# Design review: an antibody Fv against a HEPN domain protein

The target is a HEPN domain-containing protein from Streptomycetaceae, and the sequence used here may be just one domain of it. The site is largely helical, with a loop running into one of its helices.

Target sequence: MSSFNEVANLRATEVQVLTEAKKTLGAVYLVGYVVECRLKHFLQLNGIPFPRSGREGHNLRGLWQSTGFTKPYGHPSLFIEHWDTELRYRIALPAGVDAEDLLQGGQQLAGWVATRIRQSGSRAGSRRRRQR

Starting Fv: VH: QVQLKESGPGLVAPSQSLSITCTVSGFSLTSNDVHWVRQPPGKGLEWLGIIYVSGDKNYDSALMSRLSISKDNSKSQVFLKMNSLQSTDTAMYYCASEEFRSLKGMDYWGQGTLVTVSA VL: DVLMTQTPLSLPVSLGDQASISCRSSQIPDQNYGSSYLEWYLQKPGQSPKLLIYKISKRASGVPDRFSGSGSGTDFTLKISGVEAEDLGVYYCFQGYEEYLTFGGGTQLEIK

Predicted complex (target, then binder):
């Protein structure tokens, strides 16, 4: 089974392709899974239990709360509140919700979580380097 | 027409608690985030915290142990509570709204309410 | 924690001059996260602050086009072309970056 980190990185490359092709709603849908997998990878690295599948396994807000992260201001916050798996059945967002804003928020959030994952790995790597 | 109005206690003794109510009209607390900002007399603006449409909150890191923000969507009210007041907490206290979907900044402000912390 | 440093602290001008106000963030942007949310506010004596610029360079509704914002990374600038008497007051920058939301210290724009 592929690791959550490997899945997230592959989905991120697919998001880039959809973004370049101006398929913004499809990119918004997939970037939610980049965020989900990175949150799950962080939780797994830190030994925090989380739902792996089903409705709760795709609940970004629930996964976010499990990390204990403070909610980031701006487009990332907009993304957390509006993304769900129902996007796979939609051809449009509700009035007043801009797909480009959601895509920006999802990409920012995915990057933000990646930084937190690297910070966790950097602390672990620093310990190993020091003991060598 | 969008309006925010702060209502606070005016004068408060040191070590006591501050409670301020922001009453809003012309928009819903389900569509706008609300920031709290203060300004000590003769000094600059200080951001205190935000309550999001979701009910999530962020606080200034230096004040977060003493601050609490909450809201009642049905009453169109946002509440600021601050414990362990000191004279340095004397300030004009503002609430300000930001439309959640547009992220255009704090485009509507209340008139502010002065809180004086004095023995 | 993020500090927003505004310069100058006081900016005396003649009416009709161009004014330039600088705001510098202590936060170094993470390339994976992208740009911060940078805003400018004007507070006239005895009034609540008023939004001028949001998202670095976008003017709020009703703000004259003599106001322009620019910048990236850690360095941001508000310019006022042809200062008018109604522009006098204290200018504040405001940054939202991740969970950190912070005002700058303010710049007082005043007549020489």
């Amino acid at each position: 089974m592929s690791s959550f980190n490997e899945v997230a990185n592959l989905r991120a490359t697919e998001v880039q392709v959809l973004t370049e092709a101006k398929k913004t709603l499809g990119a918004v849908y997939l970037v939610g899974y980049v965020v989900e997998c990175r949150l799950k990878h962080f939780l797994q690295l830190n030994g925090i239990p989380f739902p792996r599948s089903g409705r709760e396994g795709h609940n970004l807000r629930g996964l976010w709360q499990s990390t204990g992260f403070t909610k980031p201001y701006g487009h990332p916050s907009l993304f957390i509140e509006h993304w769900d798996t129902e996007l796979r059945y939609r051809i449009a967002l509700p009035a007043g919700v801009d797909a480009e804003d959601l895509l920006q928020g999802g990409q920012q959030l995915a990057g933000w979580v990646a930084t937190r994952i690297r910070q966790s790995g950097s602390r672990a790597g620093s310990r190993r380097r020091r003991q060598r | 027409q969008v309006q925010l109005k702060e209502s606070g206690p005016g004068l408060v003794a040191p070590s006591q608690s501050l409670s301020i109510t922001c009453t809003v009209s012309g928009f819903s607390l389900t569509s706008n985030d609300v920031h709290w900002v203060r300004q000590p007399p003769g000094k600059g603006l200080e951001w205190l915290g935000i309550i999001y449409v979701s009910g999530d909150k962020n606080y200034d890191s230096a004040l977060m142990s003493r601050l609490s923000i909450s809201k009642d969507n049905s009453k169109s009210q946002v509440f600021l509570k601050m414990n362990s007041l000191q004279s340095t907490d004397t300030a004009m206290y503002y609430c300000a709204s930001e439309e959640f979907r547009s992220l255009k900044g704090m485009d509507y402000w209340g008139q502010g309410t002065l809180v004086t912390v004095s023995a | 924690d993020v500090l927003m440093t505004q310069t100058p602290l006081s900016l005396p001008v003649s009416l009709g001059d161009q004014a330039s106000i600088s705001c510098r963030s202590s936060q170094i942007p993470d390339q994976n996260y992208g740009s911060s949310y940078l805003e400018w506010y004007l507070q006239k004596p005895g009034q609540s602050p008023k939004l001028l610029i949001y998202k670095i360079s976008k003017r709020a509704s009703g703000v004259p086009d003599r106001f322009s914002g620019s910048g990236s990374g850690t360095d941001f600038t508000l310019k006022i072309s042809g200062v008018e008497a109604e522009d006098l007051g204290v200018y504040y920058c405001f940054q939202g970056y991740e969970e950190y939301l912070t005002f700058g210290g303010g710049t007082q724009l005043e007549i020489k």

All structures and binding changes described here are computed predictions, not experimental observations. Binder residues carry H: for the heavy chain or L: for the light chain, and target residues have no prefix. Numbering is sequential along each chain and follows no antibody scheme.

In the starting design, both chains surround Tyr73 in the target loop from Thr70 to Gly74. CDR-H2 meets Lys71, CDR-H3 lies against the following helix, and the light chain reaches a second helix between Gln108 and Arg116. Each variant is compared with its parent, the best design so far.

## 1. L:Tyr33Leu and L:Tyr37Phe

As a result of L:Tyr33Leu and L:Tyr37Phe, predicted affinity decreases sharply. In CDR-L1, L:Tyr37 rests against Tyr73, Gly74 and His75 and hydrogen-bonds to His75 and Gln108. Phenylalanine preserves the packing but, lacking the hydroxyl, loses the bonds. L:Leu33 keeps the old tyrosine's contacts with Gln108 and Trp112 but no longer reaches Pro76. Either loss could matter, and a new hydrogen bond from L:Glu98 to Trp112 does not compensate. The starting design remains the parent.

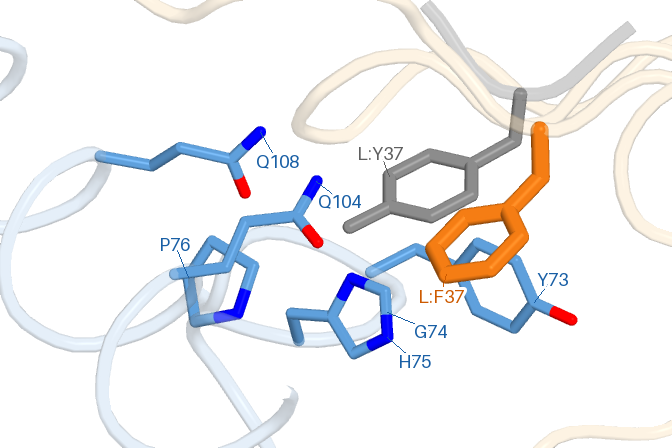
L:Tyr37Phe beside Tyr73, His75 and Gln108, with the old side chain in gray, the new one in orange and target residues in blue. Dashes in these pictures mark polar contacts in a single prediction; the text goes by what most predictions agree on, which may be fewer bonds.

## 2. H:Leu103Ile, L:Tyr37Val and L:Gly96Tyr

In this variant, H:Leu103Ile, L:Tyr37Val and L:Gly96Tyr are predicted to render the binder far less sticky toward the target. No reliable pose emerges, so any explanation rests on the parent, where H:Leu103 and L:Tyr37 both touch Gly74 and His75, and L:Gly96 grazes Tyr73. Valine cannot supply tyrosine's side-chain hydrogen bonds, and a ring in place of glycine may crowd the target loop. The edits are dropped.

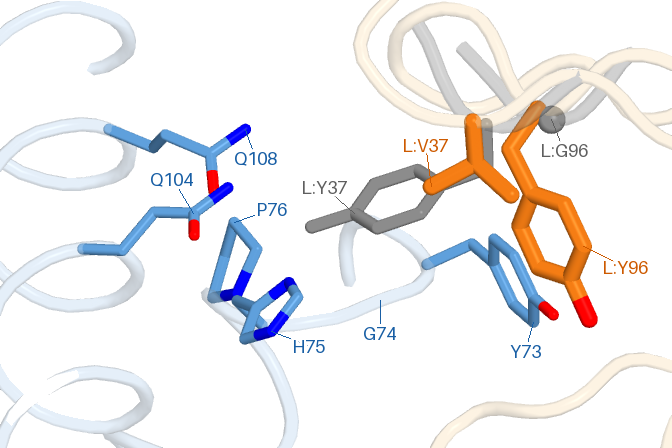
L:Tyr37Val and L:Gly96Tyr, overlaid on the parent's pose near Tyr73, Gly74 and His75.

## 3. H:Asp56Asn, H:Leu103Met and L:Tyr37Leu

With H:Asp56Asn, H:Leu103Met and L:Tyr37Leu, predicted binding weakens greatly. Asparagine removes the charge behind the salt bridge from H:Asp56 to Lys71, leucine removes the hydroxyl of L:Tyr37, and methionine puts a more flexible chain beside Gly74 and His75. The variant cannot be placed with confidence, so these are only possible causes. The parent stays.

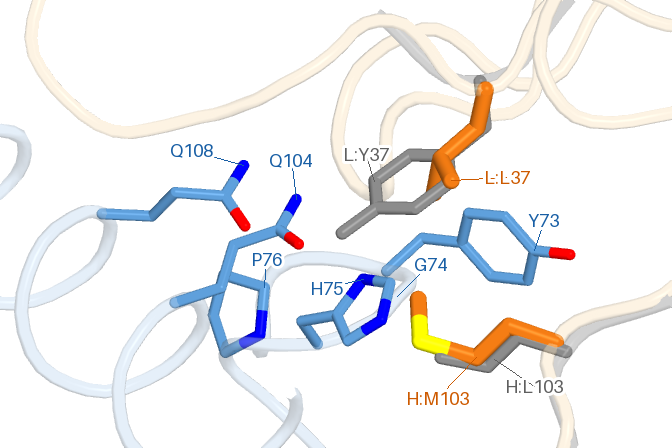
L:Tyr37Leu and H:Leu103Met, overlaid on the parent's pose near Gly74, His75 and Gln108.

## 4. H:Glu99Asn and L:Tyr37Thr

As a result of H:Glu99Asn and L:Tyr37Thr, computed affinity falls steeply, and the pose is uncertain. Threonine is probably too short to reproduce tyrosine's bonds to His75 and Gln108. H:Glu99 has no lasting target contact, although replacing it could alter the shape of CDR-H3. The effects cannot be separated, and the pair is discarded.

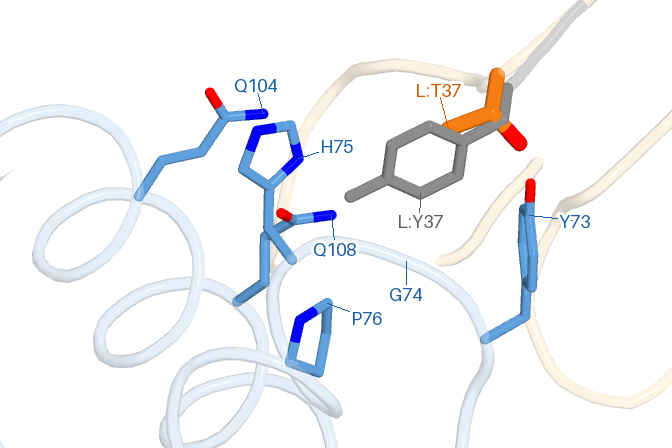
L:Tyr37Thr, overlaid on the parent's pose near Tyr73, His75 and Gln108.

## 5. H:Arg101Asp and L:Asn32Ser

Here H:Arg101Asp and L:Asn32Ser are expected to make the binder much less sticky. In the parent, H:Arg101 hydrogen-bonds to the Ala95 backbone and lies along Gly96 and Val97, while L:Asn32 touches Gly111. Aspartate reverses the charge and lacks arginine's reach and donor groups, and serine offers less surface than asparagine. Without a dependable pose, neither explanation can be confirmed. The parent is unchanged.

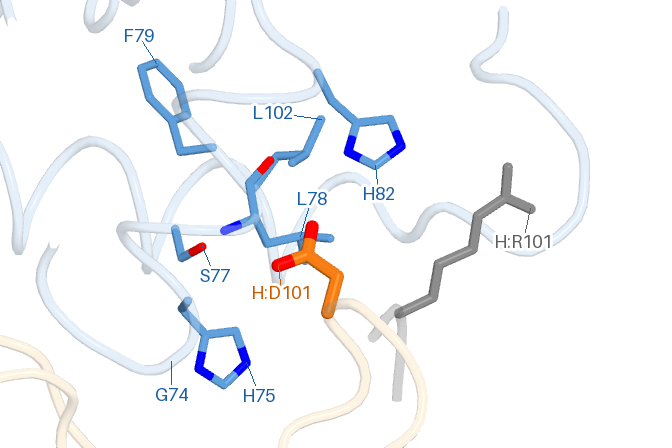
H:Arg101Asp, overlaid on the parent's pose near His75, Leu78 and His82.

## 6. H:Asp56Asn, L:Asn32Met and L:Tyr37Arg

With H:Asp56Asn, L:Asn32Met and L:Tyr37Arg, modelled binding weakens severely, and no clear pose remains. H:Asn56 cannot form the salt bridge to Lys71, and methionine needs more room beside Gly111. Arginine can donate hydrogen bonds, but its flexible, charged chain may substitute poorly for a ring against Tyr73 and His75. None of the edits is kept.

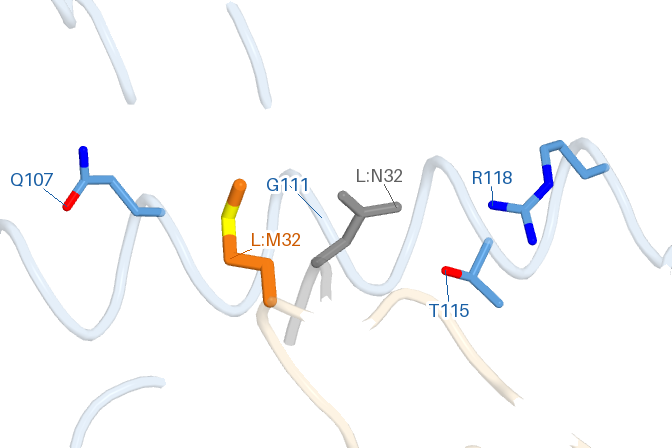
L:Asn32Met near Gln107, Gly111 and Thr115.

## 7. H:Asn58Gln, L:Tyr37Val and L:Glu98Lys

As a result of H:Asn58Gln, L:Tyr37Val and L:Glu98Lys, predicted affinity drops far below the parent's. L:Glu98 forms a salt bridge with Arg116, which lysine would tend to repel. Glutamine may be too long to preserve the bond from H:Asn58 to the Lys71 backbone, and valine gives up the ring and hydroxyl of L:Tyr37. The pose is too uncertain to check these ideas, and the variant is set aside.

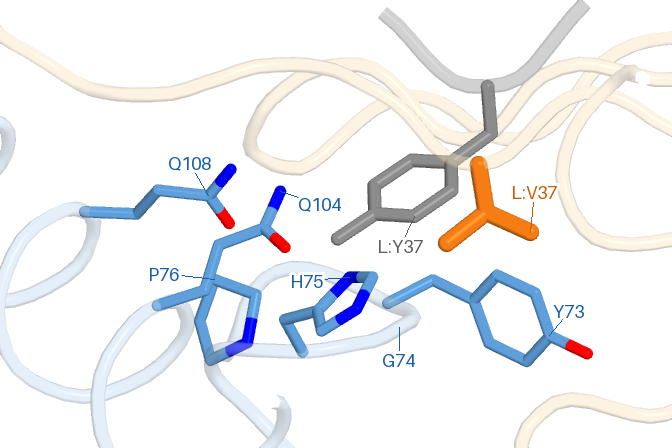
L:Tyr37Val near Tyr73, His75 and Gln108.

## 8. H:Asp56Glu and L:Tyr37Leu

In the prediction, H:Asp56Glu and L:Tyr37Leu leave the binder far less sticky, with no settled pose. Glutamate retains the charge that pairs with Lys71, but its extra length could disturb that pairing or worsen repulsion from nearby Glu81. Leucine again cannot make tyrosine's bonds to His75 and Gln108. The parent stands.

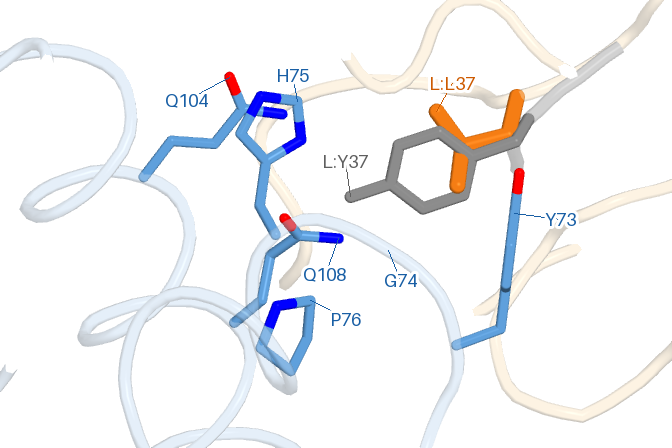
L:Tyr37Leu, overlaid on the parent's pose near Tyr73, His75 and Gln108.

## 9. L:Asn32Ala and L:Glu99Asp

With L:Asn32Ala and L:Glu99Asp, computed binding weakens sharply. In the parent, L:Asn32 meets Gly111, while L:Glu99 touches Thr70 and forms a salt bridge with Arg116. Both edits shorten a side chain and may put these partners out of reach, though there is no trustworthy pose to show it. Neither is retained.

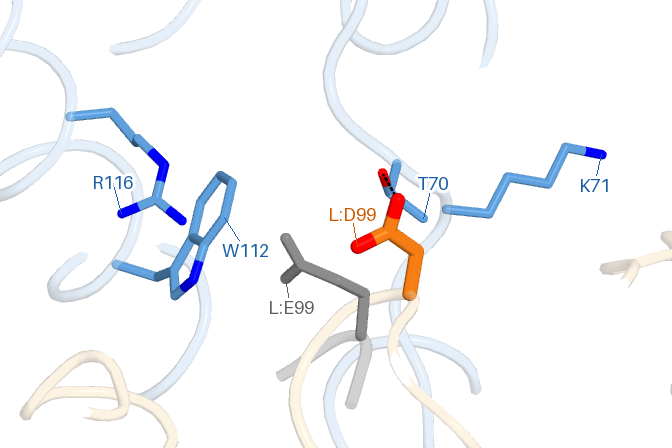
L:Glu99Asp near Thr70, Trp112 and Arg116.

## 10. H:Tyr52Glu and L:Leu101Trp

As a result of H:Tyr52Glu and L:Leu101Trp, expected affinity decreases greatly. Both original residues lie against Tyr73, and H:Tyr52 also contacts Lys71. Glutamate could attract that lysine but sacrifices an aromatic surface, while tryptophan may overfill the space beside Tyr73. The variant's pose is unresolved, so both readings are tentative. The starting design is still the parent.

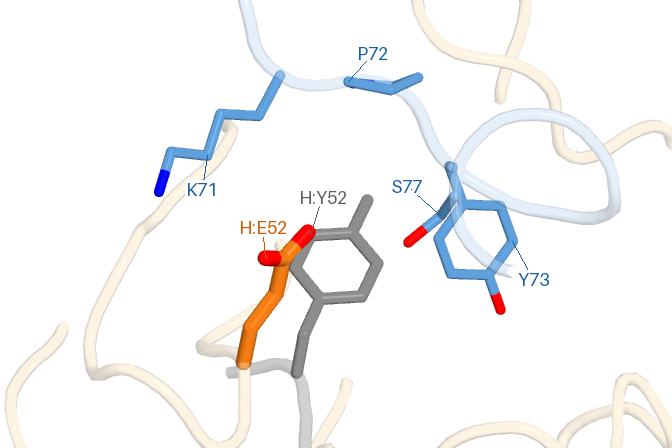
H:Tyr52Glu near Lys71, Pro72 and Tyr73.

## 11. L:Gln31Asp and L:Glu98Phe

In this variant, L:Gln31Asp and L:Glu98Phe are predicted to render the binder stickier toward the target. In CDR-L3, L:Phe98 gives up the salt bridge to Arg116, keeps the Trp112 contact and the backbone-to-backbone hydrogen bond with Tyr73, and adds packing against Pro72. A ring plausibly suits this proline and tryptophan surface better than a carboxylate does. Elsewhere, L:Tyr33 loses touch with Trp112.

Neither L:Gln31 nor L:Asp31 engages the target consistently here. That points toward the phenylalanine, although the edits are not tested separately. This variant becomes the parent.

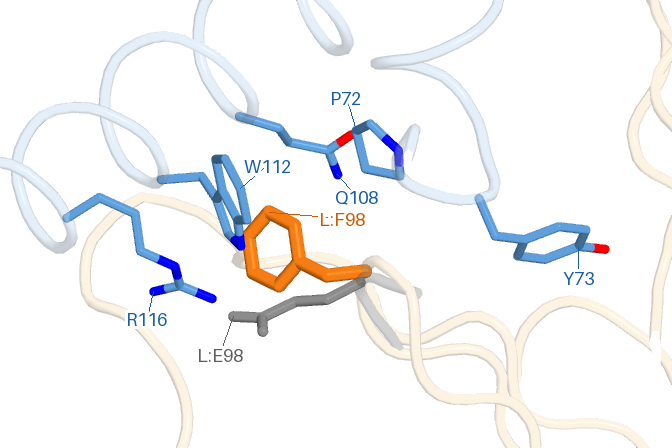
L:Glu98Phe near Pro72, Tyr73, Trp112 and Arg116.

## 12. H:Ser54Asp, L:Ser36Thr and L:Tyr37Thr

With H:Ser54Asp, L:Ser36Thr and L:Tyr37Thr, predicted binding improves. H:Asp54 replaces serine's hydrogen bond to Lys71 with a salt bridge. L:Thr36 brushes Gln104 and Gln108, where serine had no stable contact. L:Thr37 retains only the packing against Tyr73, losing the bonds to His75 and Gln108.

The pose also shifts. H:His35 meets Tyr73, H:Arg101 meets Leu78, and H:Asp56 escapes Glu81 and pairs with Arg130, while H:Phe100 leaves Ser77 and Leu78. L:Tyr37Thr also appears in the much poorer variant 4, so its effect may depend on the accompanying edits, the new parent or the altered pose. All three edits carry forward.

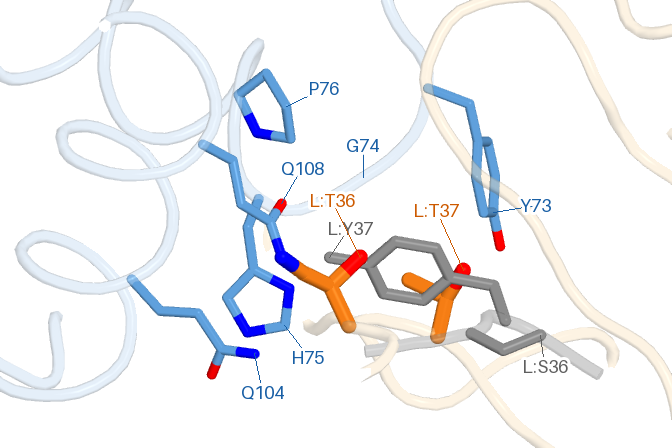
L:Tyr37Thr and L:Ser36Thr near Tyr73, His75, Gln104 and Gln108.

## 13. H:Glu98Phe and L:Asn32Lys

As a result of H:Glu98Phe and L:Asn32Lys, modelled affinity increases. In CDR-H3, H:Phe98 loses glutamate's hydrogen bond to Tyr73 but still lies against it, perhaps avoiding the cost of burying a charge. L:Asn32 has no persistent contact in this parent, whereas the longer lysine hydrogen-bonds to Gln16.

Nearby, H:Tyr52 takes over from H:Asn58 in bonding to the Lys71 backbone, H:Asn58 meets Thr70, and H:Phe100 regains Ser77. H:Asp56 loses its salt bridges to Lys71 and Arg130. Either edit could account for the gain, and both pass into the new parent.

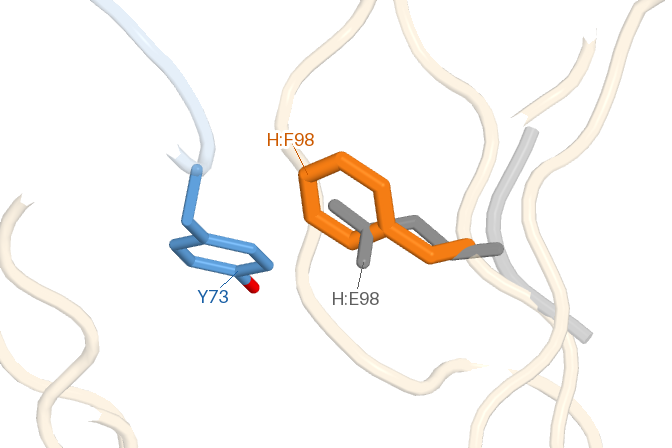
H:Glu98Phe beside Tyr73.

## 14. L:Tyr33Trp and L:Tyr97Leu

Here L:Tyr33Trp and L:Tyr97Leu are computed to make the binder far less sticky. In this parent, L:Tyr33 sits against Gln16, Thr19 and Gln107. Tryptophan keeps only Gln107 of these and adds Ala12, while L:Leu97 loses tyrosine's contact with Gln108. The pose moves, costing H:Tyr52 its bond to the Lys71 backbone and L:Asp30 its packing against Gly111 and Trp112. The larger ring, the lost support at Gln108, or both may unseat the binder. The parent remains variant 13.

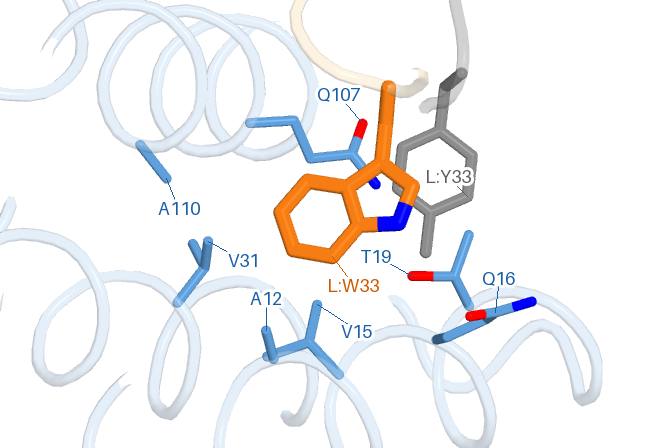
L:Tyr33Trp near Ala12, Gln16, Thr19 and Gln107.

## 15. H:Tyr59Leu, L:Thr36Asp and L:Tyr100Trp

With H:Tyr59Leu, L:Thr36Asp and L:Tyr100Trp, predicted binding weakens. L:Asp36 hydrogen-bonds to His75 and Gln104, replacing threonine's backbone bond to Gln104. H:Leu59 loses a glancing contact with Arg132, and L:Trp100 gains faint ones with Trp112 and Arg116. L:Tyr97 also reaches Trp112.

However, L:Ser35 loses its packing and backbone bond with Gln108, and L:Tyr33 leaves Thr19. These losses along CDR-L1 may outweigh the additions. The edits are not kept.

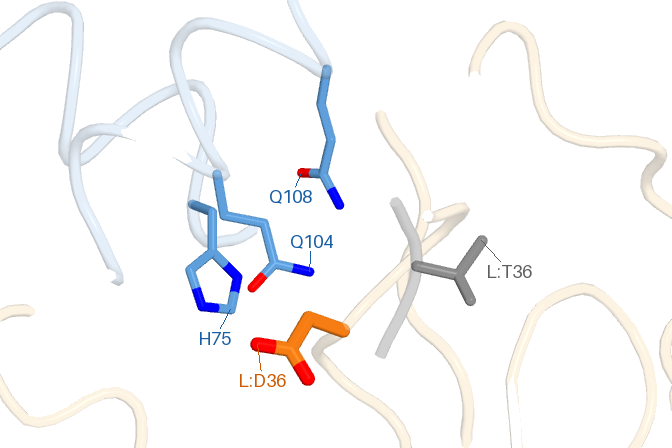
L:Thr36Asp near His75, Gln104 and Gln108.

## 16. L:Tyr33Met and L:Ser35Asn

As a result of L:Tyr33Met and L:Ser35Asn, computed affinity decreases. Methionine trades Gln16 and Thr19 for Ala12, Val15 and Ala110, staying against Gln107 and bonding to it through its backbone. L:Asn35 keeps its backbone bond to Gln108 and takes over the bond to Gln104 from L:Thr36, but loses serine's packing against these glutamines.

L:Asp31 leaves Gln107 for Gly111 and a salt bridge with Arg38, and L:Tyr97 gains Trp112. These mixed changes do not clearly explain the decline. The parent is retained.

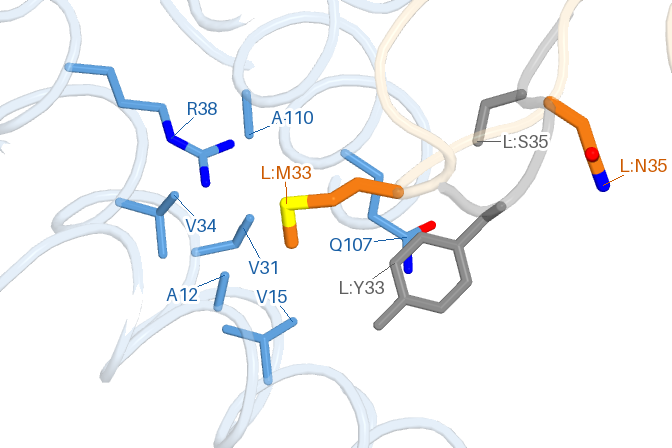
L:Tyr33Met and L:Ser35Asn near Ala12, Val15, Arg38 and Gln107, with the parent overlaid on the variant's pose.

## The resulting design

Variant 13 is the best design overall, with a confidently modelled interface and far better predicted binding than the start. It carries H:Ser54Asp, H:Glu98Phe, L:Gln31Asp, L:Asn32Lys, L:Ser36Thr, L:Tyr37Thr and L:Glu98Phe.

Final Fv: VH: QVQLKESGPGLVAPSQSLSITCTVSGFSLTSNDVHWVRQPPGKGLEWLGIIYVDGDKNYDSALMSRLSISKDNSKSQVFLKMNSLQSTDTAMYYCASFEFRSLKGMDYWGQGTLVTVSA VL: DVLMTQTPLSLPVSLGDQASISCRSSQIPDDKYGSTTLEWYLQKPGQSPKLLIYKISKRASGVPDRFSGSGSGTDFTLKISGVEAEDLGVYYCFQGYFEYLTFGGGTQLEIK

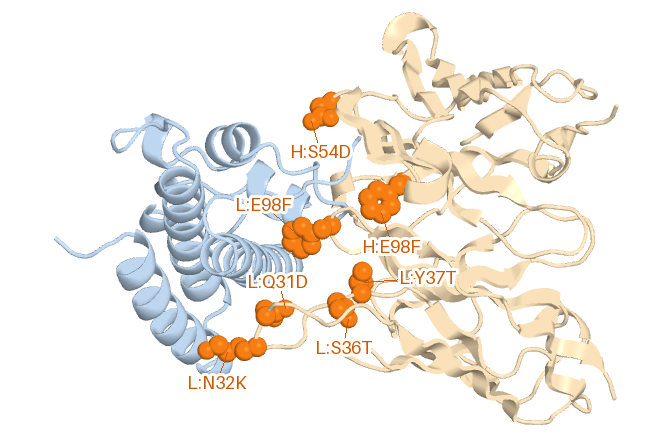
The final complex, with the target in pale blue, the binder in pale orange and side chains that differ from the start as orange spheres.

## What the target wants from a binder

The predictions favor a largely aromatic and nonpolar enclosure for Tyr73, formed by H:His35, H:Ile50, H:Tyr52, H:Phe98 and L:Leu101. Beside it, L:Phe98 bonds backbone to backbone with Tyr73 and, in the final design, nestles among Trp64, Pro72, Pro76, Gln108, Leu109 and Trp112. Both phenylalanines replace glutamates, suggesting that packing here can be worth more than a polar bond, although neither edit is tested alone.

Around this center, the favored design offers Lys71 an acid at H:Asp54 and a ring at H:Tyr52, and covers the following helix with hydrophobic H:Phe100 and H:Leu103. The target's glutamines take polar partners from CDR-L1: L:Lys32 and L:Tyr33 at Gln16, and small L:Ser35 and L:Thr36, whose backbones bond to Gln108 and Gln104.

The predictions disfavor combinations that replace L:Tyr33 with leucine, tryptophan or methionine, remove the H:Tyr52 ring, or reverse the charge of H:Arg101 or the original L:Glu98. Replacing L:Tyr37 calls for caution: every such variant of the starting design fares far worse, yet threonine is accommodated alongside other edits in a shifted pose. Added contacts alone do not ensure better predicted binding, particularly when they displace those CDR-L1 already makes.